# Side-chain swaps in an antibody Fv against a Pseudomonadota toxin

Target, a toxin from Pseudomonadota: MKRIRLTPRALQDLDDIADYSLVAWGERQTAQYLADFEKRFQWLAENALLGRSRDEVAPGYRSIRQGSHLIFYVTEGETVVVIGVPHMSRDIEAYFSE

Starting Fv, numbered sequentially along each chain: VH: QVQLVQSGAEVKKPGSSVKVSCKASGYTFTDYAMNWVRQAPGQGLEWMGRIDPKNGKTDYNGKFKGRVTITADKSTSTAYMELSSLRSEDTAVYYCAREEYPPILIAYWGQGTLVTVSS VL: DIVMTQTPLSLPVTPGEPASISCRSSKSLVDEDVITSLYWYLQKPGQSPQLLIYQVFLQFSGVPDRFSGSGSGTDFTLKISRVEAEDVGVYYCAQLLQDPITFGGGTKVEIK

Backbone model:
């Protein structure tokens, strides 16, 4: 089972999701949505190779959707590094060029 | 608090129609799709269709083609399911269920409406 | 239509013991974003269905931790680690991958 590490950008994305979702959906749905990310990260610790390849973004990048967001990650040894959590409607090229 | 309250039980004759209502409260009615699912006595669950109350778009299970009509009234926050040309096998409990997204969750259900079709 | 097949049809249990319910789909429930659209519902006697588990293993709010889901592709399992009296009812798996939404035939869990 691999460890999970979130980059500063991924942590900021989750904060932004929390803020937006609380306003848009209220407390119960937001709490469930955020809990789903935590469970999905734990799932990646055992299933990192099952994500969709995103080599068109950068070598070794993979993604999996959770809700309306894409979890982008790489595997580095015994660690799954969550690089970012952009909304699925976002221009992915623009997101990663920032 | 999300609540879905359905109309009362009905007894119908074959060949007639029934219209079941589902009044929603505790949330913004137009932000969530409404599904209809039925359950014949002692049987499993069968999806009938859904409506997006914002624009009136519907999706139907082809099994019911032409017999089911799902509508929504934004002004009363009420969804309706009408089933026509009733047969004895349409005897069932009919449920409305709210669909939230994202992710897709159908977690809030009405209390059910028994429709009995007797010859 | 995606066919959902549950086993067993009936599951008598003793309170405090584990229970396990199997569900199989006629088609993979994994979408292009690697999400598996498999859901579990419990219908207690005289009640509407209640959502327990979504996307194979995610617990809906308020659902006790003794309920867990697992599986992949076409083969799924719901486990109750320690059955309680209030867990009796009919359990349904469901797929929400494509319309029409389809349910398994149900597994009746009852106290022995």
């Amino acid at each position: 089972m691999k460890r999970i590490r979130l980059t500063p950008r991924a942590l900021q994305d989750l904060d932004d999701i929390a803020d937006y979702s609380l306003v848009a959906w209220g407390e119960r749905q937001t709490a469930q949505y955020l809990a789903d990310f935590e469970k999905r990260f734990q799932w990646l610790a055992e299933n990192a190779l099952l994500g969709r390849s995103r080599d068109e973004v950068a070598p070794g990048y993979r993604s999996i959707r959770q809700g309306s967001h894409l979890i982008f990650y790489v595997t580095e040894g015994e660690t799954v590094v969550v690089i970012g959590v952009p909304h699925m409607s976002r221009d992915i090229e623009a997101y990663f060029s920032e | 608090q999300v609540q879905l309250v359905q109309s009362g039980a009905e007894v119908k004759k074959p060949g007639s129609s029934v219209k079941v209502s589902c009044k929603a409260s505790g949330y913004t009615f137009t932000d969530y799709a409404m599904n209809w699912v039925r359950q014949a006595p002692g049987q499993g669950l069968e999806w009938m269709g859904r409506i997006d109350p914002k624009n009136g778009k519907t999706d139907y299970n082809g099994k019911f083609k032409g017999r089911v009509t799902i509508t929504a009234d934004k002004s009363t926050s009420t969804a309706y399911m009408e089933l026509s040309s009733l047969r004895s096998e349409d005897t069932a409990v009919y449920y409305c269920a709210r669909e939230e997204y994202p992710p897709i969750l159908i977690a809030y259900w009405g209390q059910g409406t028994l429709v009995t079709v007797s010859s | 239509d995606i066919v959902m097949t549950q086993t067993p049809l009936s599951l008598p249990v003793t309170p405090g013991e584990p229970a396990s319910i199997s569900c199989r789909s006629s088609k993979s429930l994994v979408d292009e974003d690697v999400i598996t659209s498999l859901y579990w519902y419990l219908q207690k006697p005289g009640q509407s269905p209640q959502l327990l588990i979504y996307q194979v293993f995610l617990q809906f709010s308020g659902v006790p931790d003794r309920f867990s889901g697992s599986g992949s592709g076409t083969d799924f399992t719901l486990k109750i680690s320690r059955v309680e009296a209030e867990d009796v009812g009919v359990y349904y798996c469901a797929q929400l991958l494509q319309d029409p939404i389809t349910f398994g035939g149900g597994t009746k869990v009852e106290i022995k």

All structures and changes in binding described here are computed, not measured.

## Step 1: alanine in place of heavy Glu100, tryptophan in place of light Asp33

With the parent (the best design so far) as the baseline, this pair sharply lowers predicted affinity. In the parent, Glu100 in CDR-H3 forms a salt bridge with target Arg28 and rests against target Gln29, while Asp33 in CDR-L1 pairs with target Arg65. The variant has no reliable pose. Removing two acids that face arginines is a plausible cause, though their shares cannot be separated.

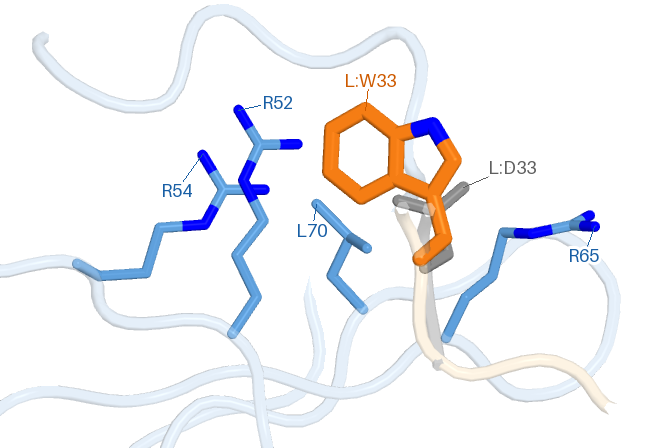
Tryptophan in place of light Asp33, overlaid on the parent's pose near target Arg52, Arg54, Arg65 and Leu70, with the old side chain gray, the new one orange and the target blue. The close-ups each come from a single predicted structure, whose polar contacts are dashed; only those that persist from model to model count as bonds in the text.

## Step 2: lysine in place of light Tyr54

This swap is expected to weaken the complex greatly. Tyr54, a framework residue, lies against Gln32 and Asp36 on a target helix and hydrogen-bonds to both. Lysine could in principle pair with the aspartate, yet no dependable pose emerges. A flexible chain probably cannot replace a rigid ring with a hydroxyl at its tip.

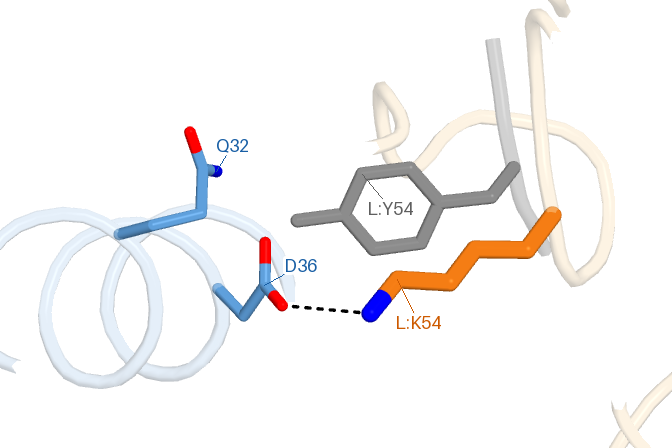
Lysine in place of light Tyr54, beside target Gln32 and Asp36.

## Step 3: glutamine in place of heavy Glu100, leucine in place of light Val34

With these swaps, the Fv is predicted to bind far less strongly. Glutamine keeps the shape of Glu100 but lacks the charge that pairs with target Arg28. Leucine enlarges a CDR-L1 residue that sits against target Ile64. The variant's placement is uncertain, and either lost charge or crowding could be responsible.

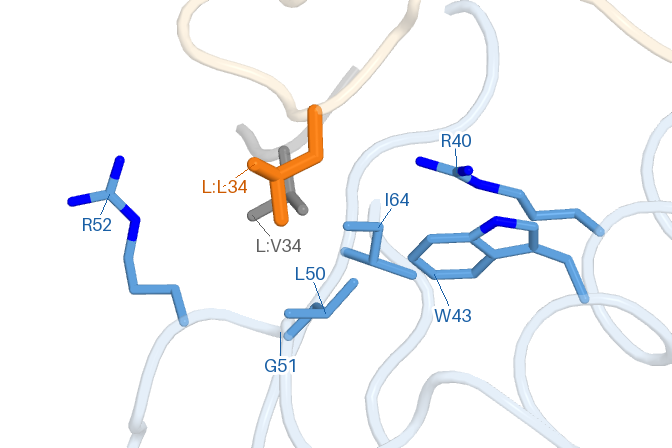
Leucine in place of light Val34, among target Arg40, Trp43 and Ile64.

## Step 4: isoleucine in place of light Val34, phenylalanine in place of light Leu58

In silico, this pair should lower affinity substantially. Val34 touches target Ile64, and Leu58 in CDR-L2 lies against target Asp36 and Lys39. Both swaps add hydrophobic bulk, so one or both sites may be short of room, but there is no trustworthy pose to confirm it.

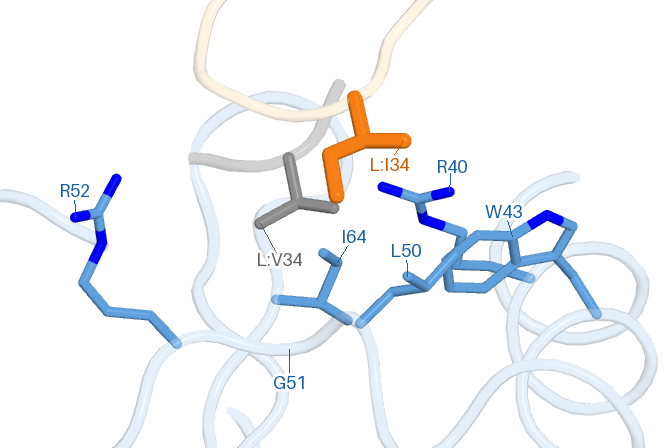
Isoleucine in place of light Val34, among target Arg40, Trp43 and Ile64.

## Step 5: leucine in place of light Tyr54, tyrosine in place of light Ser61

The variant's predicted affinity comes out far behind the parent's. Leucine cannot make the hydrogen bonds from Tyr54 to target Gln32 and Asp36. Ser61 in CDR-L2 has a backbone hydrogen bond with the same glutamine, which need not depend on its side chain. The binding mode is unresolved, but step 2 makes the loss of Tyr54 the likelier cause.

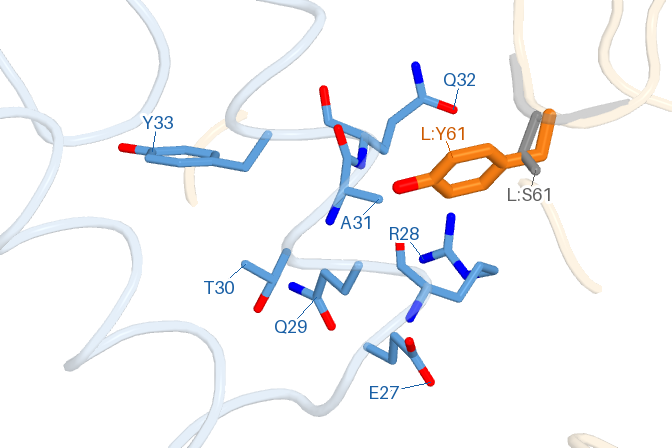
Tyrosine in place of light Ser61, overlaid on the parent's pose near target Arg28 and Gln32.

## Step 6: arginine in place of heavy Tyr108, phenylalanine in place of light Tyr54

Against the parent, these swaps lower modelled affinity steeply. Tyr108 in CDR-H3 hydrogen-bonds to target Arg28, where a second arginine would bring like charges together. Phenylalanine keeps the ring at light 54 but drops the hydroxyl that can bond to target Gln32 and Asp36. Either change could explain why the complex is no longer modelled with certainty.

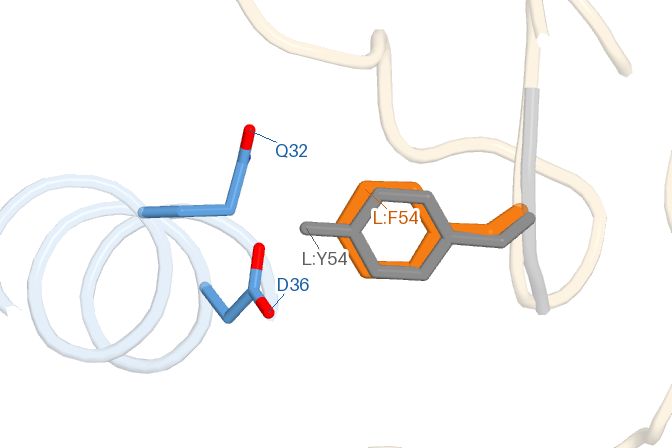
Phenylalanine in place of light Tyr54, overlaid on the parent's pose beside target Gln32 and Asp36.

## Step 7: asparagine in place of light Phe57

This swap is expected to leave the complex much weaker. Phe57 in CDR-L2 nestles against target Lys39, Arg40 and Trp43, whose long chains and indole ring suit an aromatic partner. Small, polar asparagine probably cannot cover that surface, and the variant finds no convincing pose.

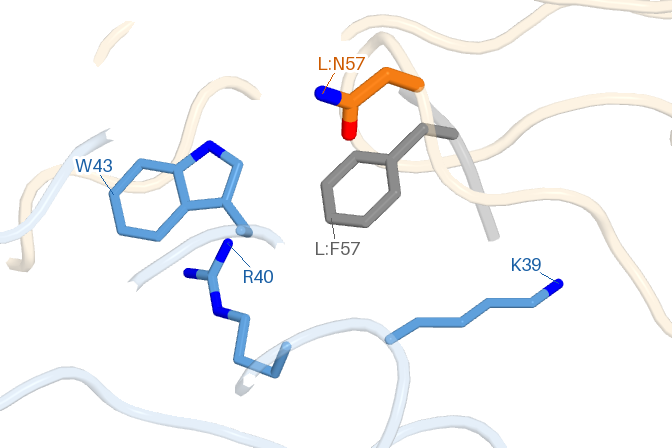
Asparagine in place of light Phe57, facing target Lys39, Arg40 and Trp43.

## Step 8: phenylalanine in place of light Gln55

Edited this way, the Fv is predicted to bind much more weakly. Gln55 in CDR-L2 hydrogen-bonds to target Arg40 and Gln66. The variant cannot be placed reliably, plausibly because a nonpolar side chain leaves those polar groups without a partner.

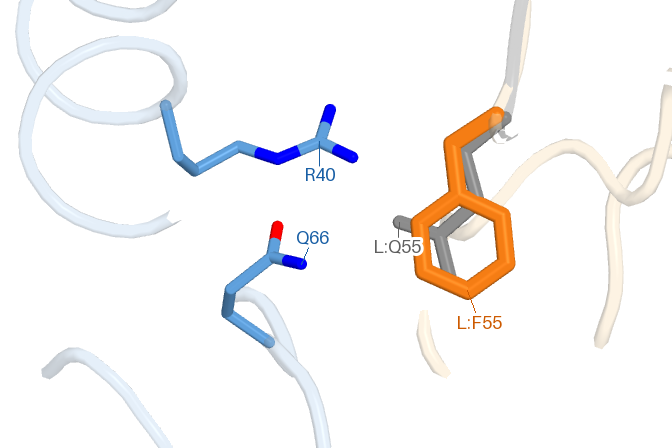
Phenylalanine in place of light Gln55, overlaid on the parent's pose near target Arg40 and Gln66.

## Step 9: tryptophan in place of heavy Tyr108

In silico, this swap should raise affinity, and the variant becomes the parent. The tyrosine's hydrogen bond to target Arg28 gives way to tryptophan packing against that arginine, while light Phe60 loses its contact with it. A broad, electron-rich ring suits a positively charged side chain, which may outweigh both losses.

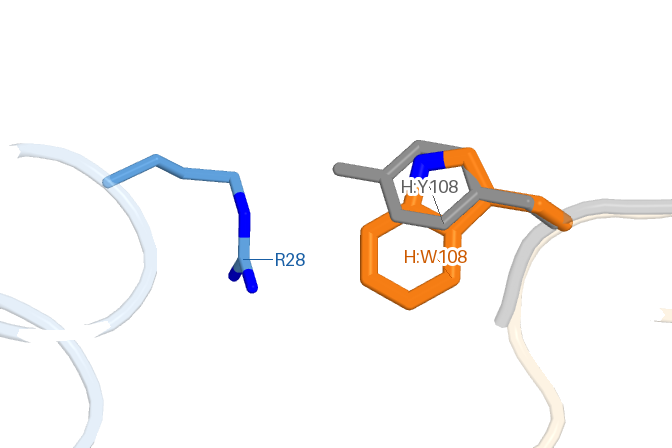
Tryptophan in place of heavy Tyr108, beside target Arg28.

## Step 10: phenylalanine in place of heavy Pro102, tyrosine in place of light Phe57

Set against the parent, this variant falls far behind in predicted affinity. Pro102 in CDR-H3 fits among target Trp25, Tyr33, Gly67 and Ser68. Phenylalanine is bulkier and frees a backbone that proline restrains. Tyrosine adds a hydroxyl to the light-chain ring facing target Lys39, Arg40 and Trp43. Lacking a clear pose, neither swap can be singled out.

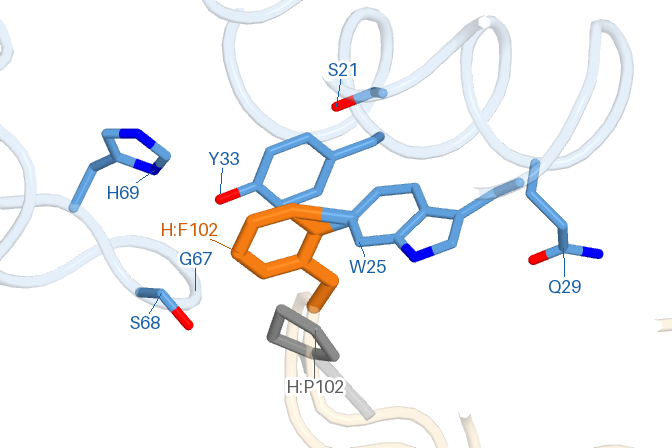
Phenylalanine in place of heavy Pro102, among target Trp25, Tyr33, Gly67 and Ser68.

## Step 11: leucine in place of heavy Tyr32, glutamine in place of light Ile35

Relative to the parent, this pair raises predicted affinity, and both swaps carry forward. Tyr32 in CDR-H1 only grazes target Gln29 by now, and leucine makes no lasting contact. Glutamine in CDR-L1 keeps the isoleucine's packing on target Arg65 and adds a hydrogen bond to the backbone of target Gly67. That bond may explain the gain, though neither swap is tested alone.

Nearby, light Asp33 trades its salt bridge with target Arg65 for a bond between their backbones, and light Val34 gains a backbone hydrogen bond with target Arg40. Heavy Tyr101 meets target Trp25, while heavy Pro102 slips off target Gly67 and Ser68.

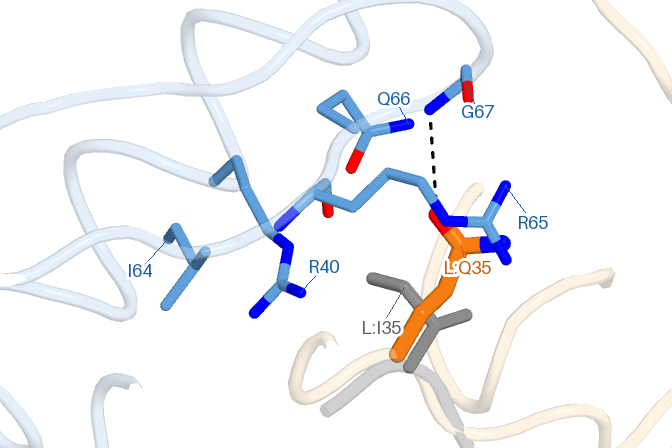
Glutamine in place of light Ile35, near target Arg65, Gln66 and Gly67.

## Step 12: alanine in place of light Val34, phenylalanine in place of light Leu58

These swaps are expected to weaken the complex considerably. Val34 has the bond to target Arg40 and packs against target Gly51, Arg52 and Ile64, whereas alanine touches only target Trp43. Phenylalanine keeps the leucine's contact with target Lys39 but not with Asp36.

Light Asp33 regains its salt bridge with target Arg65, and light Gln35 switches from target Gly67 to Gln66. Light Gln55 loses target Gln66, and light Phe57 loses target Lys39. The light chain seems to seat less well, but phenylalanine at 58 is also present in step 4, so neither result isolates position 34.

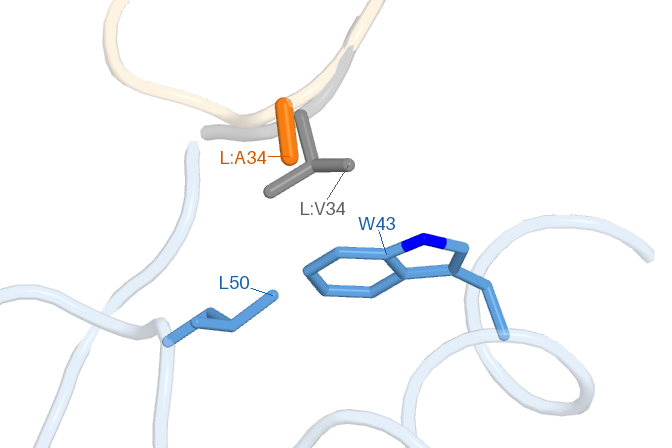
Alanine in place of light Val34, near target Trp43 and Leu50, with the parent laid onto the new pose.

## Step 13: glycine in place of light Tyr54

With glycine here, the Fv is predicted to bind far less tightly. Deleting the side chain removes both its packing and its hydrogen bonds with target Gln32 and Asp36, and no credible pose remains. All the replacements tried here lack the ring-mounted hydroxyl, which suggests that the site needs it.

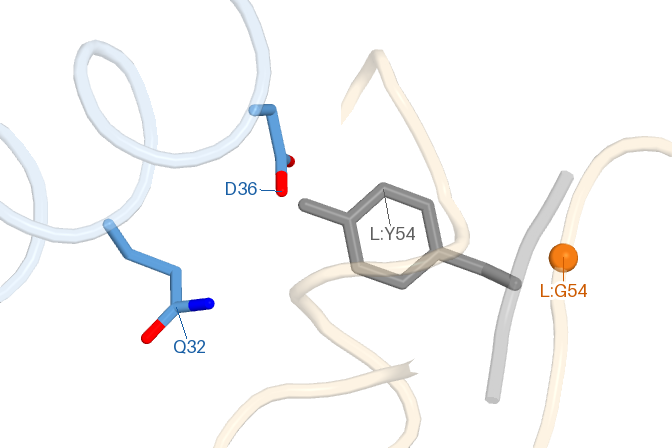
Glycine in place of light Tyr54, opposite target Gln32 and Asp36.

## Step 14: histidine in place of heavy Leu32, tyrosine in place of light Ser61

In silico, this pair should increase affinity, and it becomes the parent. Histidine, like leucine, has no stable contact with the target. Tyrosine gives up the serine's backbone hydrogen bond with target Gln32 and lies against target Arg28, giving that arginine a second aromatic partner. Heavy Pro102 recovers target Gly67 and Ser68 and gains a backbone hydrogen bond with target Gln29, while heavy Tyr101 leaves target Trp25.

The new ring is a plausible source of the gain, although histidine could act indirectly. The same tyrosine appears in step 5, which again points to the loss of light Tyr54 as the trouble there.

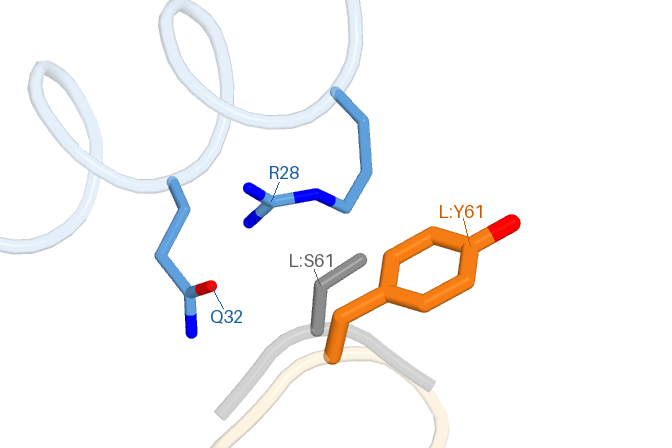
Tyrosine in place of light Ser61, near target Arg28 and Gln32.

## Step 15: phenylalanine in place of heavy Pro103, leucine in place of light Gln55

This variant's computed affinity trails the parent's by a wide margin. Pro103 in CDR-H3 rests on target Tyr33, and Gln55 hydrogen-bonds to target Gln66. The variant's pose is indeterminate. Leucine cannot make that bond, echoing step 8, and replacing the proline may also reshape the loop.

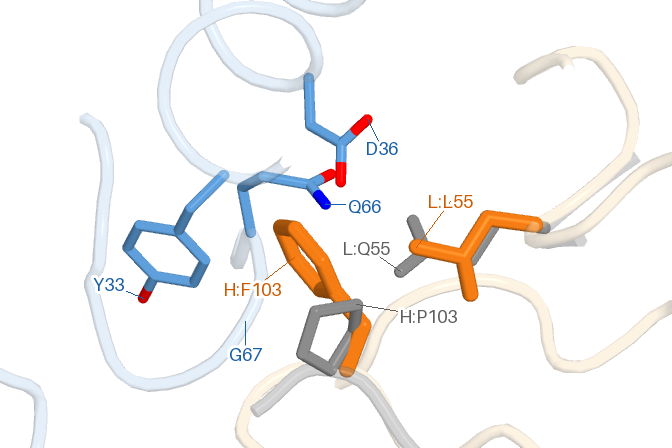
Phenylalanine in place of heavy Pro103 and leucine in place of light Gln55, overlaid on the parent's pose near target Tyr33 and Gln66.

## Step 16: asparagine in place of heavy Pro102, tyrosine in place of light Asp33

Compared with the parent, these swaps cut predicted affinity heavily. Pro102 packs among target Trp25, Tyr33, Gly67 and Ser68, with a backbone bond to Gln29. Asp33 now forms a salt bridge with target Arg52, bonds to the backbone of Arg65, and touches Arg65 and Leu70. No firm pose results, and losing either the rigid proline or the negative charge could account for it.

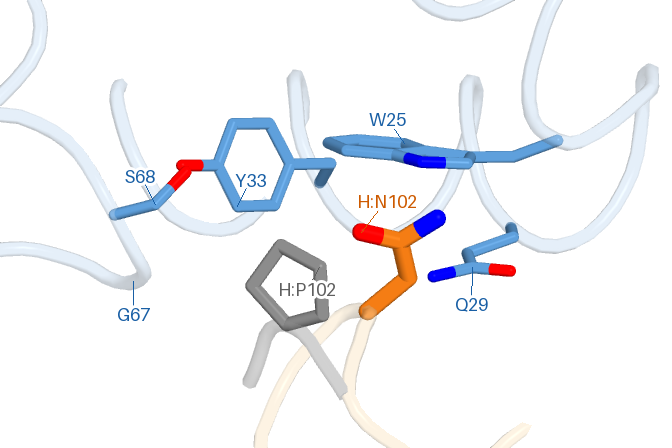
Asparagine in place of heavy Pro102, overlaid on the parent's pose among target Trp25, Gln29, Tyr33, Gly67 and Ser68.

## The resulting design

The best design is the one from step 14, predicted to bind far better than the start and with a confidently modelled interface. It carries histidine in place of heavy Tyr32, tryptophan in place of heavy Tyr108, glutamine in place of light Ile35 and tyrosine in place of light Ser61.

Its sequence: VH: QVQLVQSGAEVKKPGSSVKVSCKASGYTFTDHAMNWVRQAPGQGLEWMGRIDPKNGKTDYNGKFKGRVTITADKSTSTAYMELSSLRSEDTAVYYCAREEYPPILIAWWGQGTLVTVSS VL: DIVMTQTPLSLPVTPGEPASISCRSSKSLVDEDVQTSLYWYLQKPGQSPQLLIYQVFLQFYGVPDRFSGSGSGTDFTLKISRVEAEDVGVYYCAQLLQDPITFGGGTKVEIK

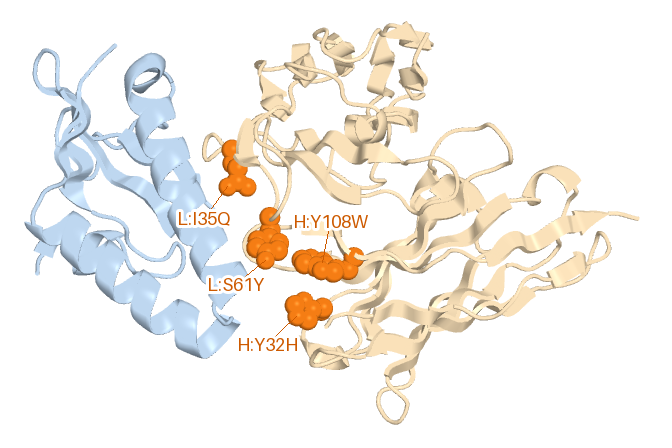
The whole final complex, with the target pale blue, the Fv pale orange and the side chains that differ from the start as orange spheres.

## What this target wants from a binder

Around target Arg28, the predictions favor an acid and aromatic rings: heavy Glu100, heavy Trp108 and light Tyr61. Along the same helical surface, they favor light Tyr54 bonding to target Gln32 and Asp36, and light Phe57 against target Lys39 and Trp43. Light Gln55 and Gln35 supply amides for target Gln66 and the Gly67 backbone. Single swaps support the choices at heavy 108 and light 54, 55 and 57.

The other preferences rest on paired swaps or modelled contacts and are less certain. Light Asp31 and Asp33 meet target Arg65 and Arg52, heavy Pro102 and Pro103 fit against target Tyr33, and light Val34 and Leu58 provide modest hydrophobic packing. Heavy 32 tolerates change and ends with no steady contact.

The predictions argue against replacing light Tyr54, making light 55 nonpolar or putting a small polar residue at light 57. More tentatively, they disfavor removing the acids that face arginines, placing a positive charge beside target Arg28, replacing the CDR-H3 prolines, or resizing light 34 and 58.